Side-Chain Changes in a Minibinder Against Peptide Deformylase

The target was peptide deformylase from Eisenbacteria bacterium.

Target sequence: MAVRPVRIYGDPVLRQKSAPVTEFDDSLRALVADMFDTMAAYNGVGLAANQVGVAQRVFVVDVPQEEGPNERFAVINPVLEKREGHEKGEEGCLSMPGIVEDVVRAESLWLKGFDEYGKPFERKVSGYLARAIQHEADHVDGVLFTDRLSIVTRQLLRKKLDELIRGELPPGYHPAKGPKGPKGEGASS

Starting binder sequence: SLEGMSNQQIKDVMVEMYEKLEERLKAAKSEQTVDDLYEAMMELIEQLFEVQKDSEEMMKLIEELREKLLALYIKYMAIVKANQ

The predicted pose of the binder on its target:
Amino acid sequence: MAVRPVRIYGDPVLRQKSAPVTEFDDSLRALVADMFDTMAAYNGVGLAANQVGVAQRVFVVDVPQEEGPNERFAVINPVLEKREGHEKGEEGCLSMPGIVEDVVRAESLWLKGFDEYGKPFERKVSGYLARAIQHEADHVDGVLFTDRLSIVTRQLLRKKLDELIRGELPPGYHPAKGPKGPKGEGASS
Amino acid sequence: SLEGMSNQQIKDVMVEMYEKLEERLKAAKSEQTVDDLYEAMMELIEQLFEVQKDSEEMMKLIEELREKLLALYIKYMAIVKANQ
Repeated sequence: MAVRPVRIYGDPVLRQKSAPVTEFDDSLRALVADMFDTMAAYNGVGLAANQVGVAQRVFVVDVPQEEGPNERFAVINPVLEKREGHEKGEEGCLSMPGIVEDVVRAESLWLKGFDEYGKPFERKVSGYLARAIQHEADHVDGVLFTDRLSIVTRQLLRKKLDELIRGELPPGYHPAKGPKGPKGEGASS
Repeated sequence: SLEGMSNQQIKDVMVEMYEKLEERLKAAKSEQTVDDLYEAMMELIEQLFEVQKDSEEMMKLIEELREKLLALYIKYMAIVKANQ
């Protein structure tokens, strides 16, 4: 289990439509374990496999709840259906450090997929969990949350995005080690 | 892109330009940030003029927006300079 380098805006792998998983083997489970470790190192609430350079239809979430443990699970070959409602909320991305913008997402939806052992599941999700899942599902299709912003908001971000393409990262950010400091300070879905 | 937008869609973009620029300028801490935000909006202003060059009504609205954005720039540049 290891922290994997997070790919940054401008990396072609982030625009690649990820391929379906066909083998539920130990290498898939090792990838999922590394993705959880990577997400934890960055204090993220979601991570897609292509953000660590693996173009497979896999994502993980670790989403806080008002009470009880986080919603923490992997989704292989995700299918999102029956989107209902609209909610505006802030989103960030581990692949775009230093950028947070409001994005409109469905308030609820039905999620189908497999766990890392190949067991099928389906469930209704809502609220912040639904937001995280929609964000990660976009990643496996090569869609970034900046694609969902208005033309005005994208124009205002242009200079920051150009900096990321050139490899100019916020102070203290390290793609292979997570945020520096006594506490992780990144915000992400 | 702005091409293919209806006049109402363009008017909605223009309202957002003012609102978003003001929001971002309130948080700006440096002259460079103020300049960058303003430049981004002026680039969009030029695109609006190009797309609407044959509409006297829309050209007038775009000019009014440009003046409002300049007023925001002057205000917040002065604030940032005073805080340095």

All structures and binding outcomes here were predicted from modelled interfaces, not measured.

The first mutant carried L44Y, in the binder's second helix, where leucine packed against the target's I151 and V152. It underperformed the starting design in silico. No reliable binding arrangement emerged, perhaps because a bulky, polar-tipped ring suited this nonpolar patch less well than leucine.

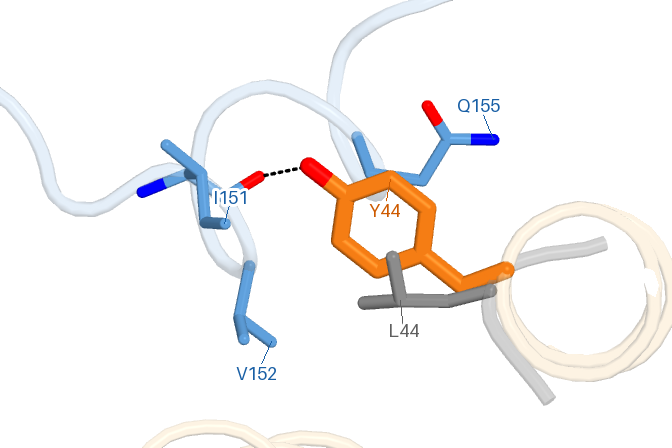
L44Y beside target I151, V152 and Q155, with the old side chain gray, the new one orange and target residues blue. Only one of the repeated predictions is pictured each time, with dashes for its possible hydrogen bonds; only those that persist from model to model count as bonds in the text.

The next mutant combined E16D+S55N. In the binder's first helix, E16 hydrogen-bonded to target S150 and packed against V152, while the loop residue S55 had no steady target contact. The modelled interaction got weaker. D16 kept the glutamate's contacts and N55 stayed off the interface, but binder K20 lost its hydrogen bond to target T153. The shorter acid may have unsettled its neighbor, although this pair could not separate the two changes.

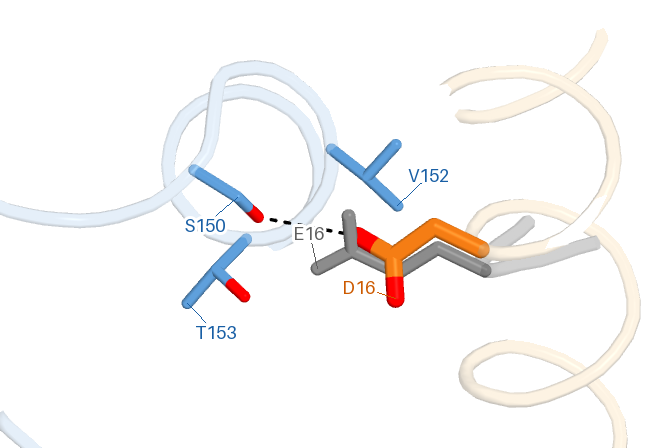
E16D with target S150, V152 and T153.

S1A+L44K replaced the binder's first residue, which only grazed target I151, and the leucine lying against I151 and V152. The pair was predicted to be very harmful, and the binder could not be placed with confidence. A charge pressed against nonpolar side chains was a plausible cause, though S1A was not tested alone.

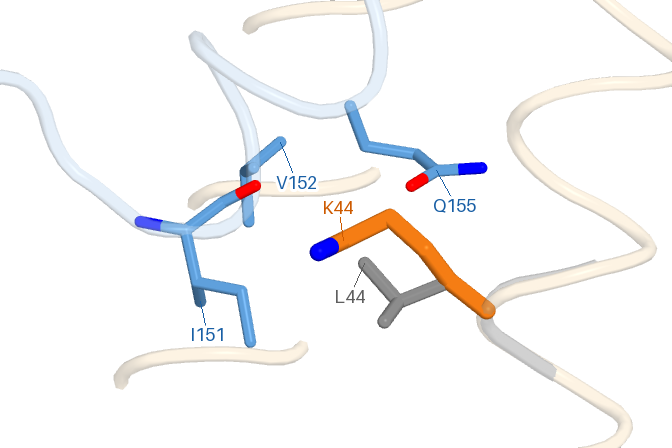
L44K overlaid on the earlier design's pose, near target I151, V152 and Q155.

R24K changed a first-helix arginine that formed a salt bridge with target E101 and packed against L156. It was predicted to be harmless but no real help, so the starting design remained the current lead. Lysine kept the salt bridge, while the L156 contact and the bond from binder K20 to T153 disappeared. Either positive side chain apparently served about equally well.

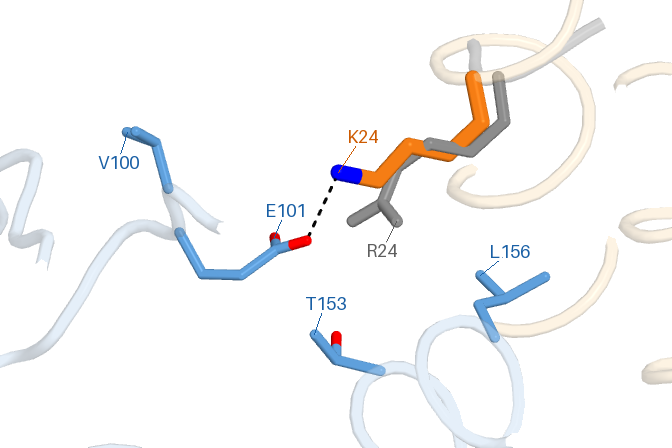
R24K with target V100, E101, T153 and L156.

E56P+K60A altered two residues in the binder's third helix, neither in steady contact with the target. This mutant outperformed the starting design in silico and became the current lead. The new residues also lay off the interface, so contacts did not explain the gain. Proline can suit the start of a helix and alanine favors helices generally, so an effect on the fold was possible.

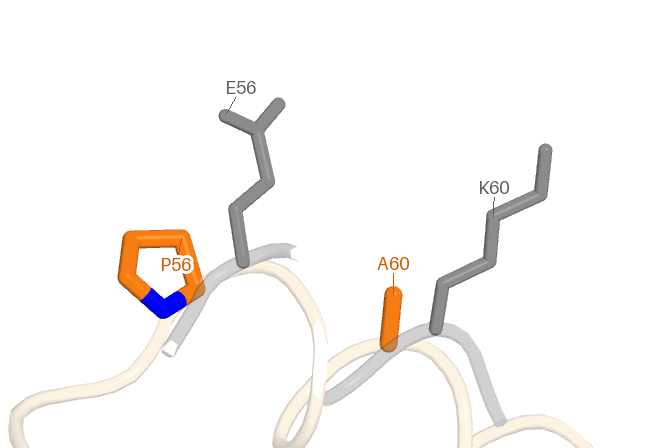
E56P+K60A, with no target residue close enough to be drawn.

E16D was then made alone in the current lead, shortening the side chain that reached target S150 and V152. The modelled interaction weakened. Aspartate still packed against V152 but lost the S150 hydrogen bond, while binder K20 gained contact with L156. Since the earlier D16 mutant had underperformed with that bond intact, glutamate's extra length probably mattered for the overall fit as well.

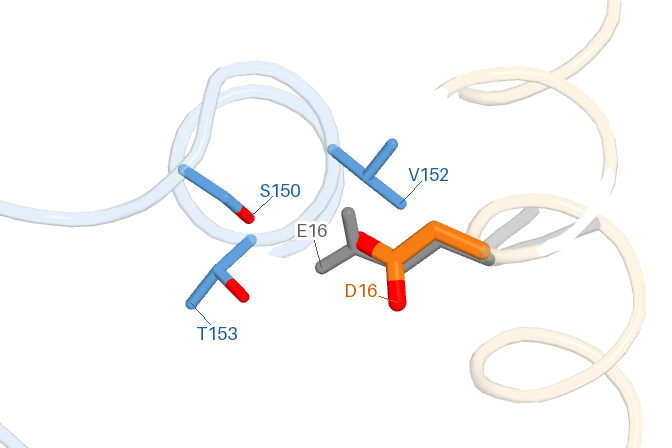
E16D alone, with target S150, V152 and T153.

M41W put tryptophan in place of a second-helix methionine that nestled against target V152, Q155 and L156. The change was predicted to be harmful. W41 kept V152 and L156 but lost Q155, and neighboring A40 no longer touched L156. The rigid rings probably could not follow this surface as flexible methionine did.

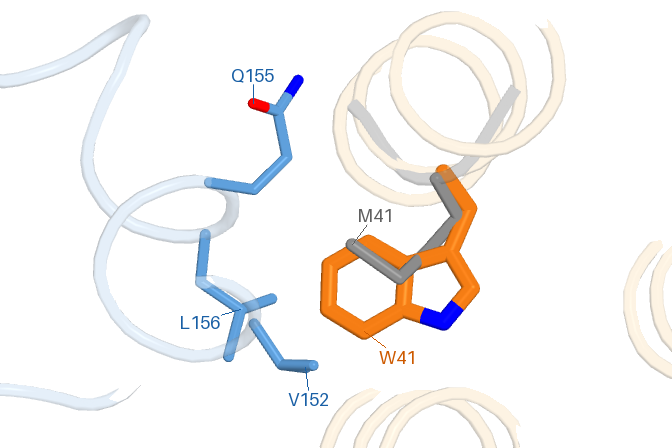
M41W with target V152, Q155 and L156.

E16K+R24P changed both the glutamate bonded to target S150 and the arginine paired with E101. The mutant underperformed the current lead by a wide margin in silico, and its placement on the target was uncertain. Reversing the charge at position 16 could have been responsible, as could a proline that removed the salt bridge and strained the helix.

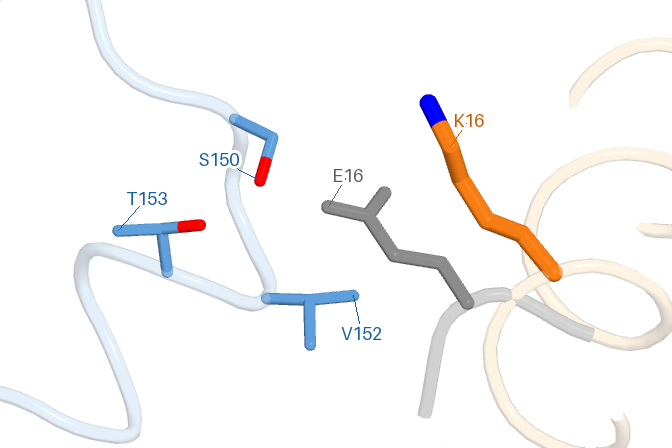
E16K overlaid on the earlier design's pose, near target S150, V152 and T153.

E16I exchanged the same glutamate, with its contacts to target S150 and V152, for a branched nonpolar residue. The modelled interaction got much weaker, and no dependable pose was found. Isoleucine's side chain cannot hydrogen-bond to serine, and together with the aspartate results this suggested that the position needed both reach and a polar tip.

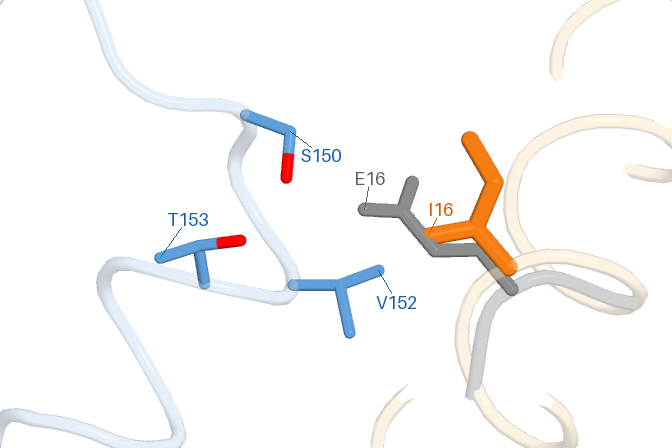
E16I with target S150, V152 and T153.

L37Y enlarged a second-helix leucine that only brushed target L156. It was predicted to be helpful, and the mutant became the current lead, retaining E56P+K60A. Tyrosine packed against L156, its longer ring apparently closing a gap that leucine had left.

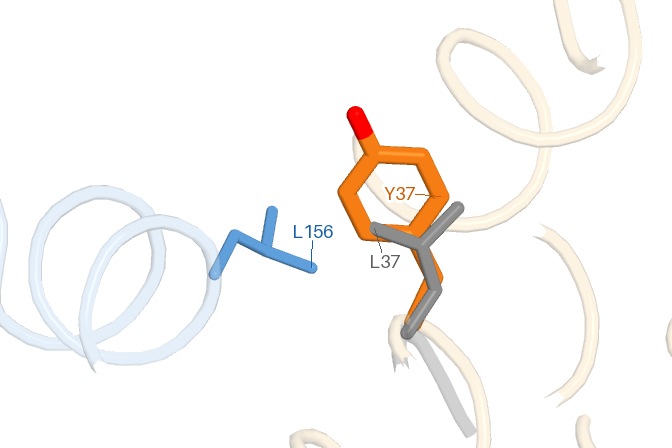
L37Y with target L156.

R24Y put an aromatic ring in place of the arginine that paired with target E101 and leaned on L156. The modelled interaction got stronger, and this change joined the current lead. Y24 hydrogen-bonded to E101 and packed against E101, L156 and L157. Binder K20 gave up its T153 bond and took over the salt bridge with E101. Broader packing with the acid still paired probably outweighed two apparent costs: binder V13 lost contact with I151, and binder E23 came near the like-charged E101.

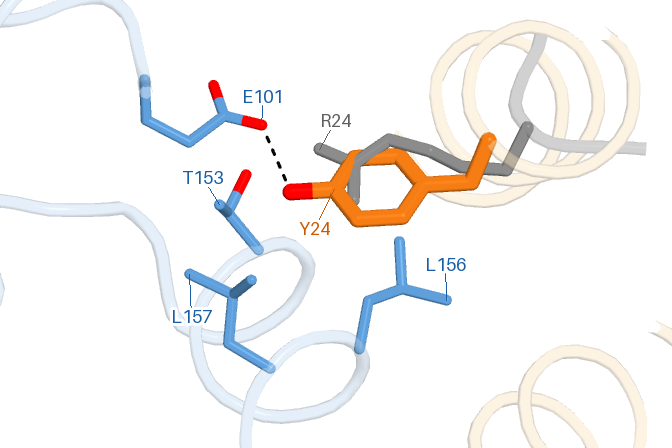
R24Y with target E101, T153, L156 and L157.

S1M lengthened the binder's terminal serine, which lay at the fringe of target I151. This mutant underperformed the current lead in silico. Methionine likewise only skimmed I151, and the contacts offered no explanation for the decline.

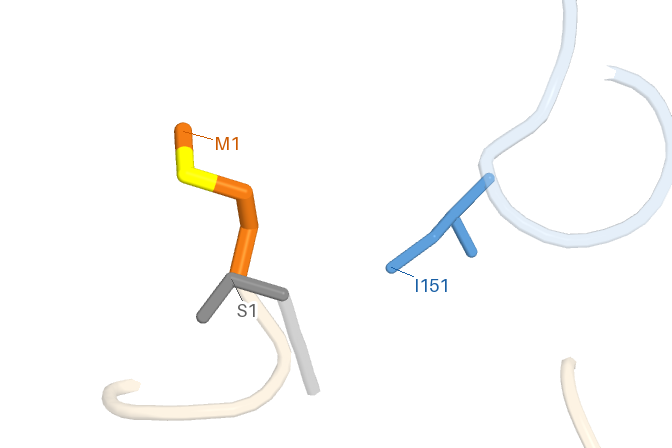
S1M with target I151.

Y24L+D36M replaced the tyrosine spanning target E101, L156 and L157, along with a second-helix aspartate that packed and formed a salt bridge with K159. The modelled interaction became far weaker. L24 touched only L156, M36 packed against K159 without pairing its charge, and binder K20 lost its bridge to E101. V13 regained I151 and E23 moved away from E101, evidently without compensating. The lost polar contacts were a likely cause, but neither change could be blamed alone.

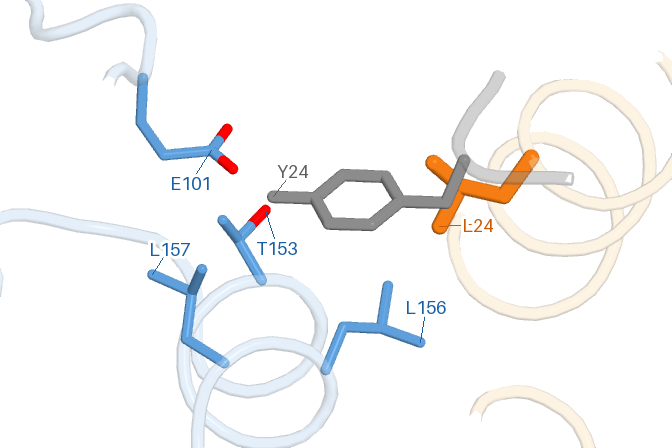
Y24L with target E101, T153, L156 and L157.

A40V+E43L changed two second-helix residues. A40 packed against target Q155 and L156 and made a backbone hydrogen bond to Q155, while E43 hydrogen-bonded to Q155 and formed a salt bridge with R158. The combination was predicted to be severely harmful. V40 kept the packing but not the bond, and L43 made no steady contact. Binder L2 also lost I151, and M41 lost Q155. Crowding by valine, removal of the acid, or both may have loosened the fit.

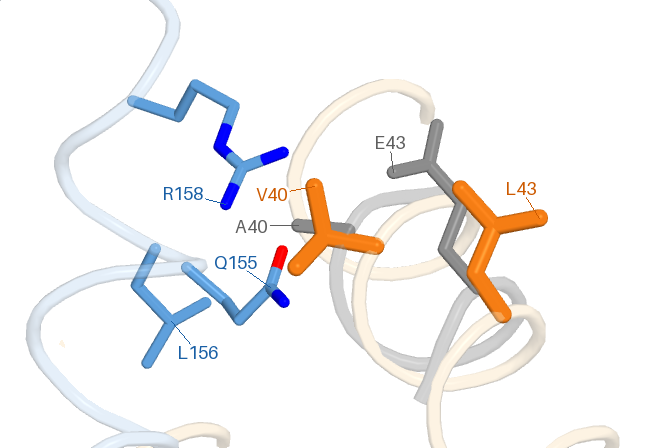
A40V+E43L with target Q155, L156 and R158.

K20W replaced the first-helix lysine that bridged to target E101 and packed against V152. In silico, the mutant badly underperformed the current lead. Tryptophan kept the V152 contact but could not form a salt bridge. Although binder V13 regained I151 and E23 no longer sat near E101, the missing charge pair, perhaps with the added bulk, seemed to matter more.

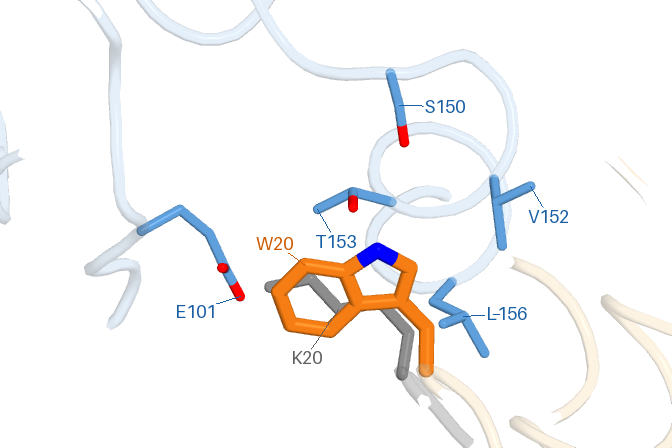
K20W with target E101, S150, V152, T153 and L156.

L44T shortened the leucine that, in the current lead, packed against target I151, V152 and Q155. The modelled interaction weakened sharply. Threonine only grazed Q155, and binder A40 lost its backbone hydrogen bond to that residue. The smaller, more polar side chain probably left the nonpolar patch uncovered. With the tyrosine and lysine mutants, this suggested that both size and nonpolar character counted here.

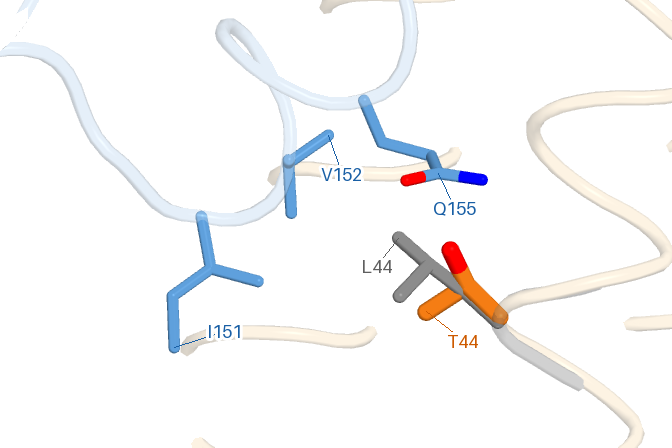
L44T with target I151, V152 and Q155.

The best design overall carried R24Y+L37Y+E56P+K60A. It far outperformed the starting design in silico, and its interface was predicted with confidence.

Final binder sequence: SLEGMSNQQIKDVMVEMYEKLEEYLKAAKSEQTVDDYYEAMMELIEQLFEVQKDSPEMMALIEELREKLLALYIKYMAIVKANQ

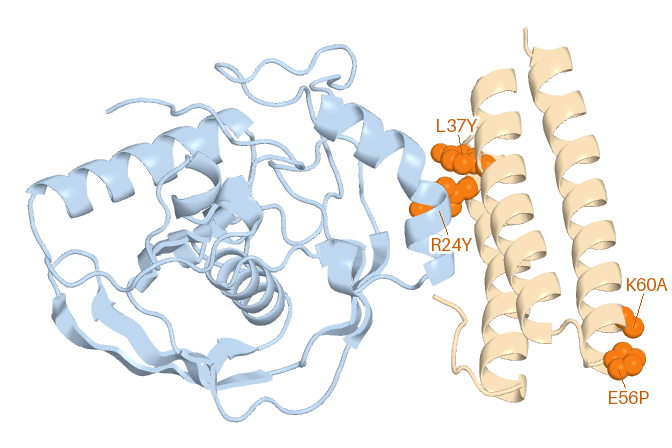
The final complex, with the target pale blue, the binder pale orange and side chains that differ from the start as orange spheres.

The predictions favored a binder that covered the target's nonpolar I151, V152, L156 and L157 with well-fitted side chains. That meant a medium-sized aliphatic leucine at binder position 44, a flexible methionine at 41, and tyrosines at 24 and 37, where rings extended the packing around L156. L2 and M17 added contacts with I151 and V152 but were never varied.

Around this core, the predictions favored polar partners: a full-length glutamate at binder position 16 for target S150, and K20 and the Y24 hydroxyl for E101. They also favored keeping D36 for K159, a small A40 against Q155, and E43 for Q155 and R158, although these were changed only in pairs, as was the helpful E56P+K60A outside the interface. The changes to avoid were large rings at 20, 41 or 44, a small polar or charged residue at 44, a shorter acid at 16, and nonpolar replacements for the charged residues that met the target's polar groups.